# Fitting a nanobody to the acidic, aromatic face of a DUF952 protein

How does a binder settle against a surface where acidic side chains sit beside aromatic rings? Carboxylates are costly to strip of water unless they find polar partners, while rings welcome close nonpolar contact. Our target, a DUF952-domain-containing protein from Auriculariales, presents both. Every structure and binding outcome here is computed, not measured.

Target sequence: MADTAAQSPRFVYKLLSSAPPEPLQSSKPLVTALDEQDGFMHLSTALQVPKTLARFYSKDEFIWIVKIPFTGAFLEASKWDASSTGELFPHLYGDVAVDQEKDGWSIRKVKRAADEDWFKALDGASWLEF

Starting nanobody: QVQLQESGGGSVQAGGSLTLSCAASGYTRGIAVTGWFRQAPGKENEGVAAIGRLLGSTTYADSVKGRFTISRDNAKDTVYLRMNSLKPEDTAIYYCASRRFDRASGEKSFYWGQGTQVTVSS

In silico complex, binder last:
């Protein structure tokens, strides 16, 4: 397996179809039904966000994106798992305590025009940092 | 890949208590749900209780609700079934079962233990 430590992003992202409670005090409120079914929290890198939205949120006109510094306890509880194509995705295997402001977590609501491609809607989004 | 080992079965009088344990070993990452099933002589398998890994959400069969408690120790990869107020109709072989999701294949895998006998005499 490739050494993912040399390629670790600075941030990972959680995609939600409803507004999470704020301020966040743990990762638990970010757990979706799919996460619960699968046994881990699905996360995306910046490069994975547009294609994940296009694939799984194709009917949503708006989404909440949680930007998470990929460090500390969150990083330690995370693993990289291969998809059916071999692409590695970050997954959180636990609950992590959060101080949203001090830990640098941020939440952004993103709205697209009806039928707009998510790739186009996120074009030029400088806040989607790797 | 995943091995499940039950323990804690035995014989008790009606009204008594037992705690079953299910220790998981092997590739336990991605186990999403662990639960207990039971099979009494001449009956089909019956789901008893289940617990989710991520949120600790529990479900119970109506016949055991309020008497049985399922819990999990993630550090030990072990799930417990505390059985109180046992009745003769609880007599069965109890099986631990886990569901694991494989991200690469997109498939769910199910693993079963060998079973442990619980006998409740009146």

Numbering is sequential along each chain, not by an antibody scheme. Mutations are always in the nanobody, and the partners they contact belong to the target. Each candidate is made from, and compared with, the best design so far, called the reference.

## The binding loops across the site

Q: Ala32 rests on target Asp38, Leu54 on Val31, Asp35, Gly39 and Phe40, and Arg103 hydrogen-bonds to His42 and His91. Which is predicted to bind more tightly, the reference or p.Ala32Thr with p.Leu54Thr and p.Arg103Gly?

A: The reference, by far. The candidate has no reliable pose, and with all three loops altered, no single mutation can be blamed.

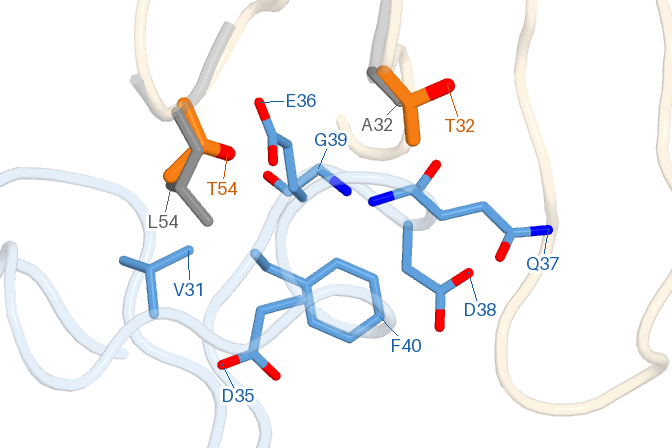
p.Leu54Thr and p.Ala32Thr overlaid on the reference pose near target Val31, Asp38 and Phe40, with old side chains gray, new ones orange and target residues blue. Here and below, any dashes link polar atoms that lie close in one sampled model; the text goes by what most predictions agree on, which may be fewer bonds.

Q: In CDR3, Arg99 hydrogen-bonds to the target's Gln37 backbone, Phe101 lies against Asp38 and Phe40, and Ala104 pairs backbones with Ala82. Is p.Arg99His with p.Phe101Leu and p.Ala104Leu expected to hold on as well?

A: No, much less well, and the model cannot place it confidently. Losing arginine's reach and an aromatic ring together may be too much.

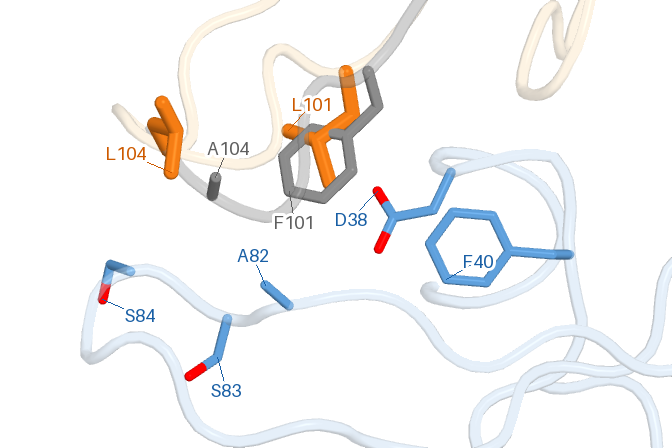
p.Ala104Leu and p.Phe101Leu near target Asp38, Phe40 and Ala82.

Q: Ser57 grazes target Glu36, while Arg103 contacts His42, Ser83, Phe89 and His91. What happens to predicted binding with p.Ser57Thr and p.Arg103Pro?

A: It improves, making this the reference. Thr57 still only grazes Glu36, but Pro103 sits against target Phe40, Asp81 and His91. Leu55 reaches target Lys28, and Arg29 no longer crowds the like-charged Lys79. Either mutation could be responsible.

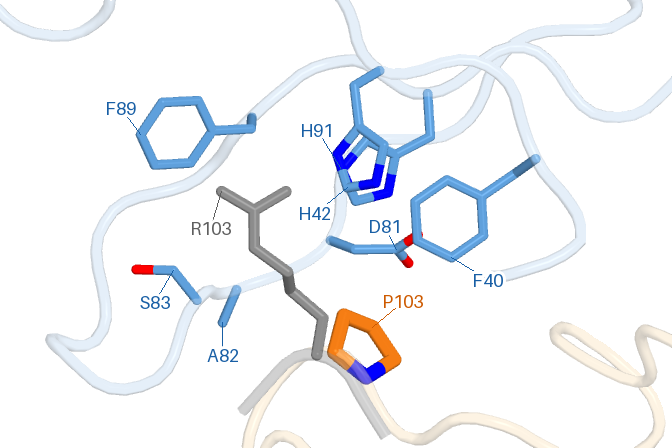
p.Arg103Pro near target Phe40, His42, Asp81 and His91.

Q: Ala32 skims target Glu36 through Gly39, Leu54 covers Val31 and Phe40, and Leu55 meets Lys28, Val31 and Glu36. Does the model favor the reference or p.Ala32Ile with p.Leu54Ser and p.Leu55Gly?

A: The reference, overwhelmingly; no dependable pose emerges. Shrinking both leucines plausibly removes CDR2's nonpolar grip, though Ile32 might also interfere.

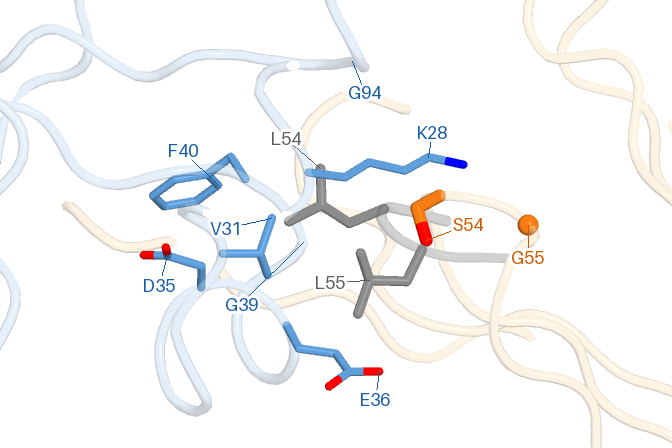
p.Leu54Ser and p.Leu55Gly overlaid on the reference pose near target Val31, Glu36 and Phe40.

Q: Gly30 brushes target Asp38 and Tyr93, Phe101 covers Asp38 and Phe40, and Pro103 meets Phe40, Asp81 and His91. Does predicted binding hold up with p.Gly30Ser, p.Phe101Tyr and p.Pro103Ala?

A: Yes, and it gets better, so all three carry forward. Ser30 has no steady partner, Tyr101 keeps the old ring's contacts, and Ala103 retains only Phe40. Arg29 loses its salt bridge to target Asp81, but Arg53 and Leu55 gain hydrogen bonds to target Gly39 and Glu36. Better seating of CDR2 may explain the gain.

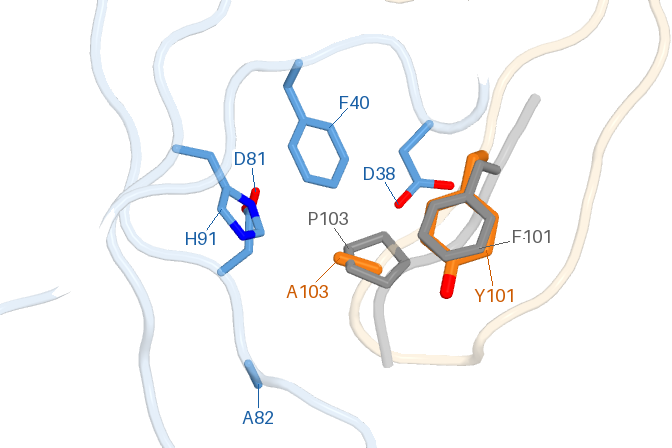
p.Pro103Ala and p.Phe101Tyr near target Asp38, Phe40 and His91.

## CDR2 and the acidic helix

Q: Leu55 rests on target Val31 and Glu36, Thr57 now hydrogen-bonds to Glu36, and Ala103 touches Phe40. What is the predicted effect of p.Leu55Arg, p.Thr57Glu and p.Ala103Phe?

A: Binding gets much weaker. Phe103 spreads across the target's rings and Arg55 bonds to the Val31 backbone, but Glu57 loses steady contact, perhaps repelled by Glu36. Hydrogen bonds from Arg53, Gly56 and Arg99 also disappear, which the added packing apparently cannot offset.

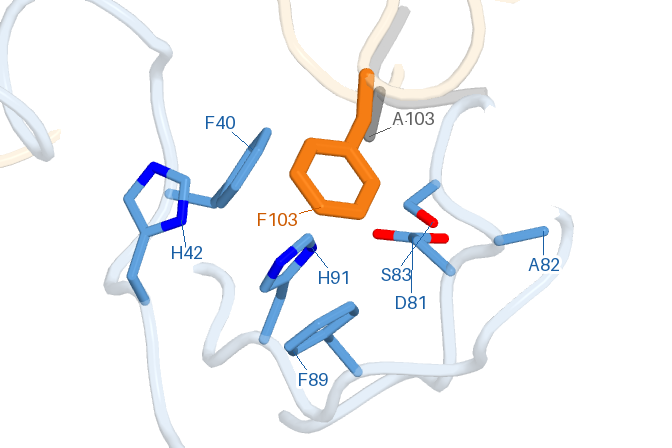
p.Ala103Phe near target Phe40, His42, Phe89 and His91.

Q: Leu54 nestles among target Val31, Asp35, Glu36, Gly39 and Phe40. Which should bind more tightly in the model, p.Leu54Met or the reference?

A: Neither; they look equivalent, and the reference stays. Methionine, similarly sized and nonpolar, touches the same residues.

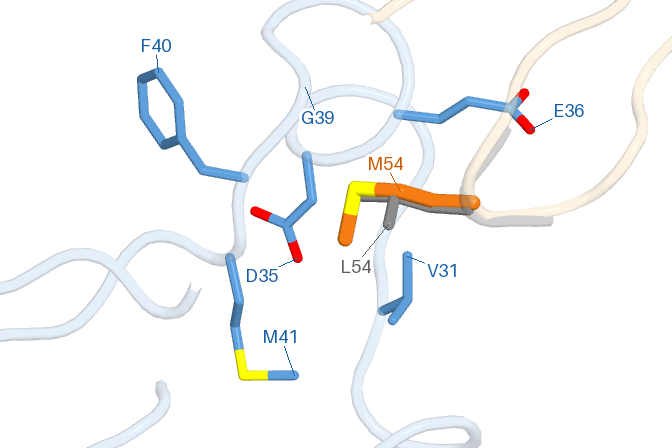
p.Leu54Met near target Val31, Asp35 and Phe40.

Q: Gly52 lies near target Glu36, Gly56 bonds to it through its backbone, and Arg53 bonds to the Gly39 backbone. Is p.Gly52Lys with p.Arg53Lys and p.Gly56Thr predicted to hold on as well?

A: No, far less well, with no trustworthy pose. Lysine might seem suited to an acidic surface, but this loop may need its glycines to bend and approach closely.

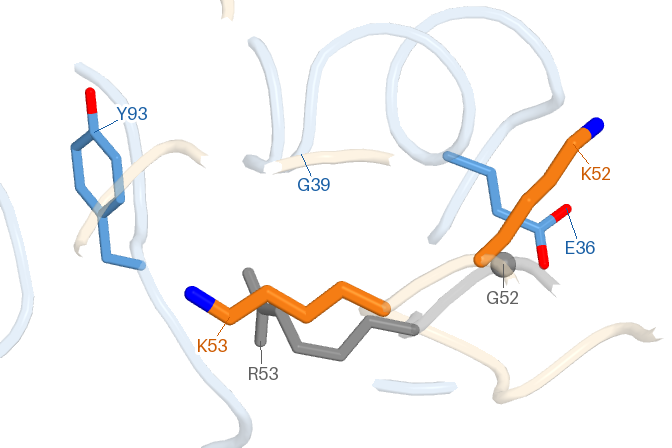
p.Arg53Lys and p.Gly52Lys near target Glu36, Gly39 and Tyr93.

## The aromatic patch and its edges

Q: Ala103 contacts only target Phe40. What happens to computed binding with p.Ala103Pro?

A: It improves, and proline returns to the reference, regaining target Asp81 and His91. Its ring probably fills the space better and may stiffen CDR3. The earlier gain with alanine therefore likely came from the accompanying mutations.

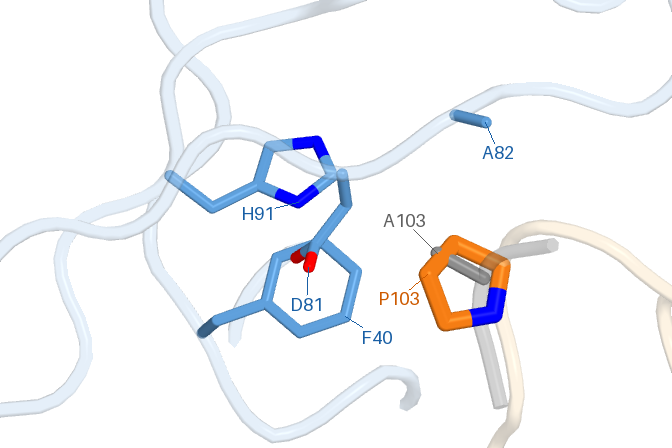
p.Ala103Pro near target Phe40, Asp81 and His91.

Q: Leu55 lies on target Val31 and Glu36, Arg99 hydrogen-bonds to Gln37, and Tyr101 covers Asp38 and Phe40. Which has the stronger predicted binding, the reference or p.Leu55Tyr with p.Arg99Leu and p.Tyr101Gly?

A: The reference, by a wide margin; the candidate's placement is uncertain. A bulkier residue 55, a lost hydrogen-bond donor and a missing ring could each contribute.

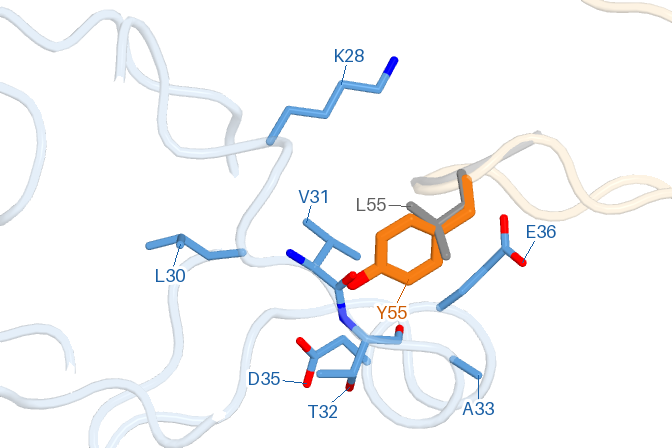
p.Leu55Tyr overlaid on the reference pose near target Val31 and Glu36.

Q: Tyr27 in CDR1 only just reaches target Lys79. Is p.Tyr27Met expected to hold on as well?

A: Yes, about as well, so the reference is unchanged. Met27 makes no lasting contact, suggesting that this light touch contributes little.

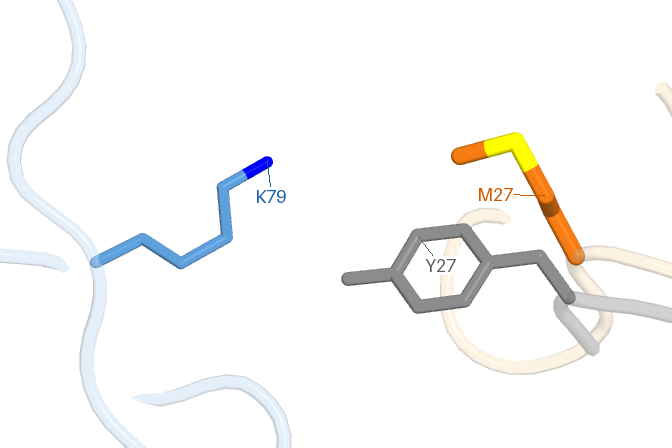
p.Tyr27Met near target Lys79.

Q: Ser30 and Lys108 have no steady partners, while Leu54 occupies its spot by target Val31 and Phe40. What does the model predict for p.Ser30Asp, p.Leu54Met and p.Lys108Asn?

A: Binding improves, and all three enter the reference. Asp30 meets target Tyr93, Met54 keeps leucine's contacts, and Asn108 remains without a partner. Tyr27 gains a hydrogen bond to target Lys79, while Arg99 keeps only its bond to the Gln37 backbone. Methionine alone was neutral earlier, so the other mutations may matter more.

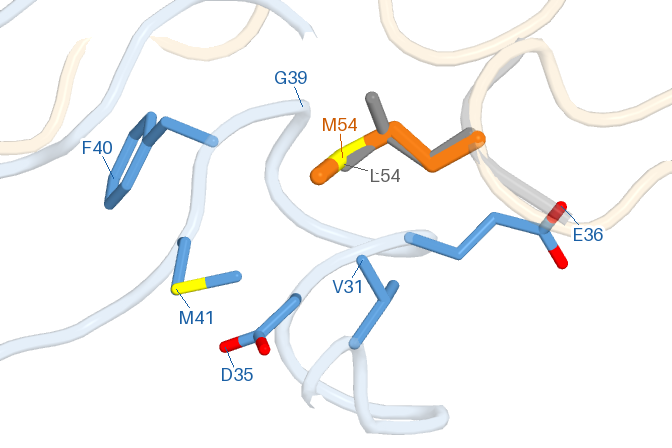
p.Leu54Met near target Val31, Glu36 and Phe40.

Q: Arg29 now skims target Gly39 and Tyr93, Arg99 bonds to Gln37, and Tyr101 covers Asp38 and Phe40. Which is modelled to bind more tightly, the reference or p.Arg29Trp with p.Arg99His and p.Tyr101Ser?

A: The reference, by a long way, and the candidate finds no convincing pose. Every candidate replacing Arg99 has fared this way, but each also removes the ring at 101, so the effects are entangled.

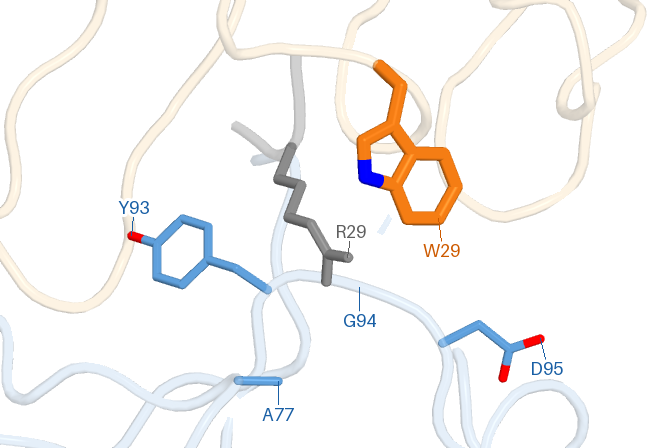
p.Arg29Trp overlaid on the reference pose near target Tyr93.

## Around target Glu36 and Phe40

Q: Leu55 presses on target Val31 and Glu36, and its backbone bonds to Glu36. Is p.Leu55Gln predicted to hold on as well?

A: No, much less well. Gln55 keeps that packing and bonds to the target's Lys28 backbone, but the Glu36 hydrogen bond goes, as does Met54's contact with Glu36. The polar side chain may draw the loop out of position.

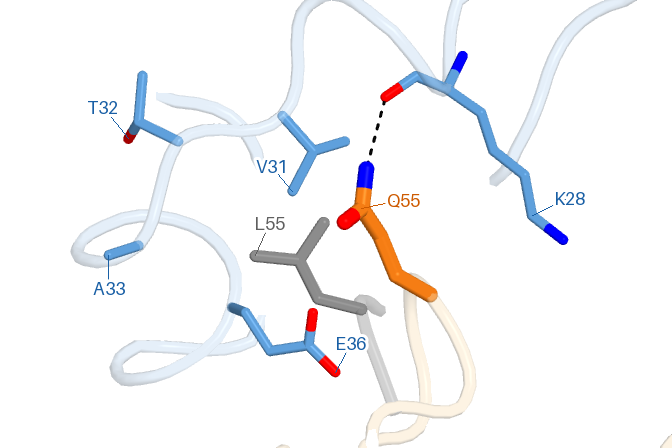
p.Leu55Gln near target Lys28, Val31 and Glu36.

Q: Arg53 bonds to target Gly39, Gly56 bonds to Glu36, and Pro103 sits against Phe40, Asp81 and His91. What happens to predicted binding with p.Arg53Phe, p.Gly56Tyr and p.Pro103Gln?

A: It gets far weaker, leaving no reliable pose. Phenylalanine cannot supply arginine's hydrogen bond and tyrosine may crowd the turn, though neither is tested alone.

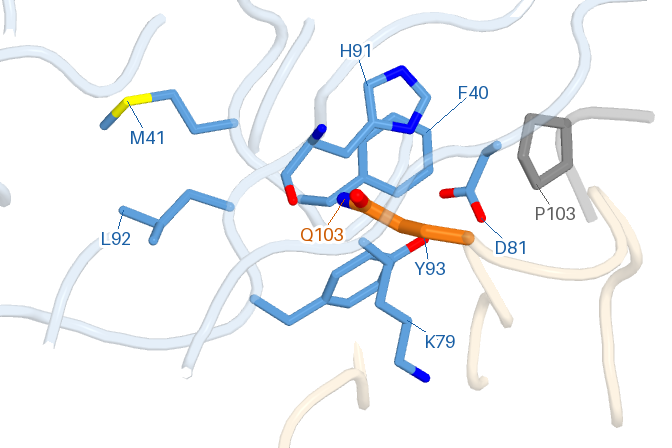
p.Pro103Gln overlaid on the reference pose near target Phe40, Asp81 and His91.

Q: Tyr101 lies across target Asp38 and Phe40. Which does the model favor, the reference or p.Tyr101Ser alone?

A: The reference. Serine hardly reaches those residues, Pro103 loses target His91, and Ala104 loses its backbone bond to Ala82. The ring seems to brace the rest of CDR3.

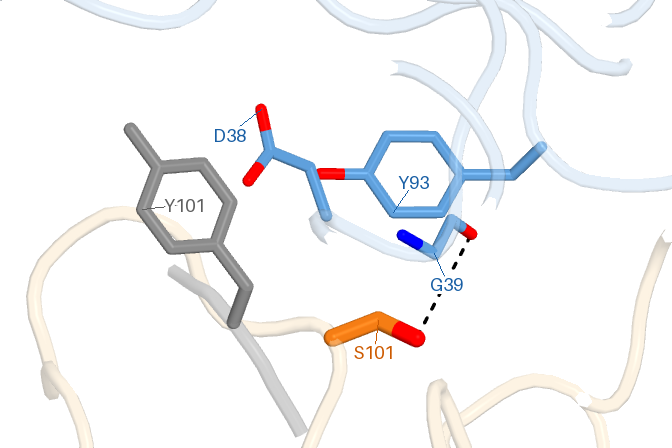
p.Tyr101Ser near target Asp38, Gly39 and Tyr93, with the old binder laid onto the new pose.

Q: Thr57 bonds to target Glu36 through both backbone and side chain. Does p.Thr57Leu hold on as well in the prediction?

A: No, it holds on less well. The backbone bond survives, but leucine can only lean against the glutamate, which probably misses threonine's hydroxyl.

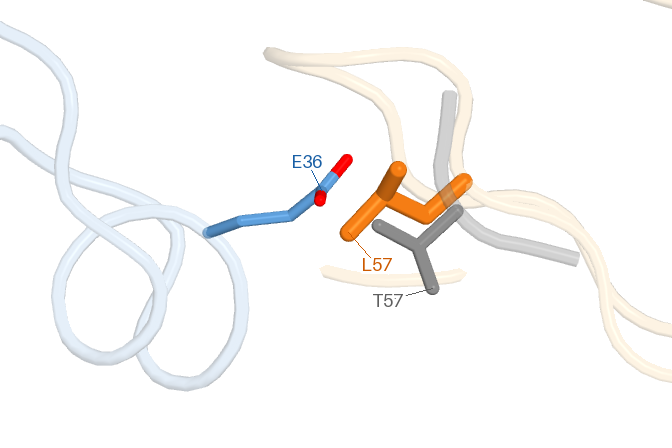
p.Thr57Leu near target Glu36.

## What this surface wants

The best design carries p.Ser30Asp, p.Leu54Met, p.Ser57Thr, p.Phe101Tyr, p.Arg103Pro and p.Lys108Asn. It is predicted to bind far better than the start, with a confidently modelled interface.

Final nanobody: QVQLQESGGGSVQAGGSLTLSCAASGYTRDIAVTGWFRQAPGKENEGVAAIGRMLGTTTYADSVKGRFTISRDNAKDTVYLRMNSLKPEDTAIYYCASRRYDPASGENSFYWGQGTQVTVSS

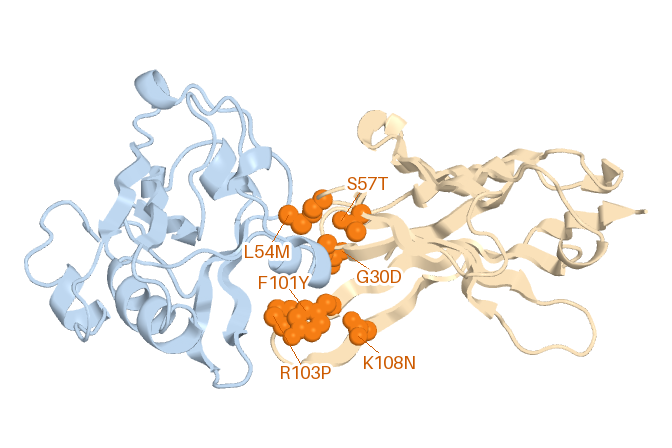
The final complex, with the target pale blue, the nanobody pale orange and side chains that differ from the start as orange spheres.

The predictions favor a CDR2 that combines nonpolar cover with hydrogen bonding. That means leucine or methionine at 54 over target Val31 and Phe40, leucine at 55, and threonine at 57, whose hydroxyl joins the backbone of residues 55 to 57 in holding target Glu36. In CDR3, they favor an aromatic ring at 101 against target Asp38 and Phe40, and proline at 103 against Phe40, Asp81 and His91.

The nanobody's Arg53, Gly56, Arg99 and Ala104 supply further hydrogen bonds and look worth keeping, although they are only ever changed in combinations. CDR1 seems more forgiving, at least at position 27.

The predictions discourage glutamine at 55, serine at 101 and leucine at 57. With less certainty, they also argue against an acid facing target Glu36 and against bulky replacements for CDR2's glycines.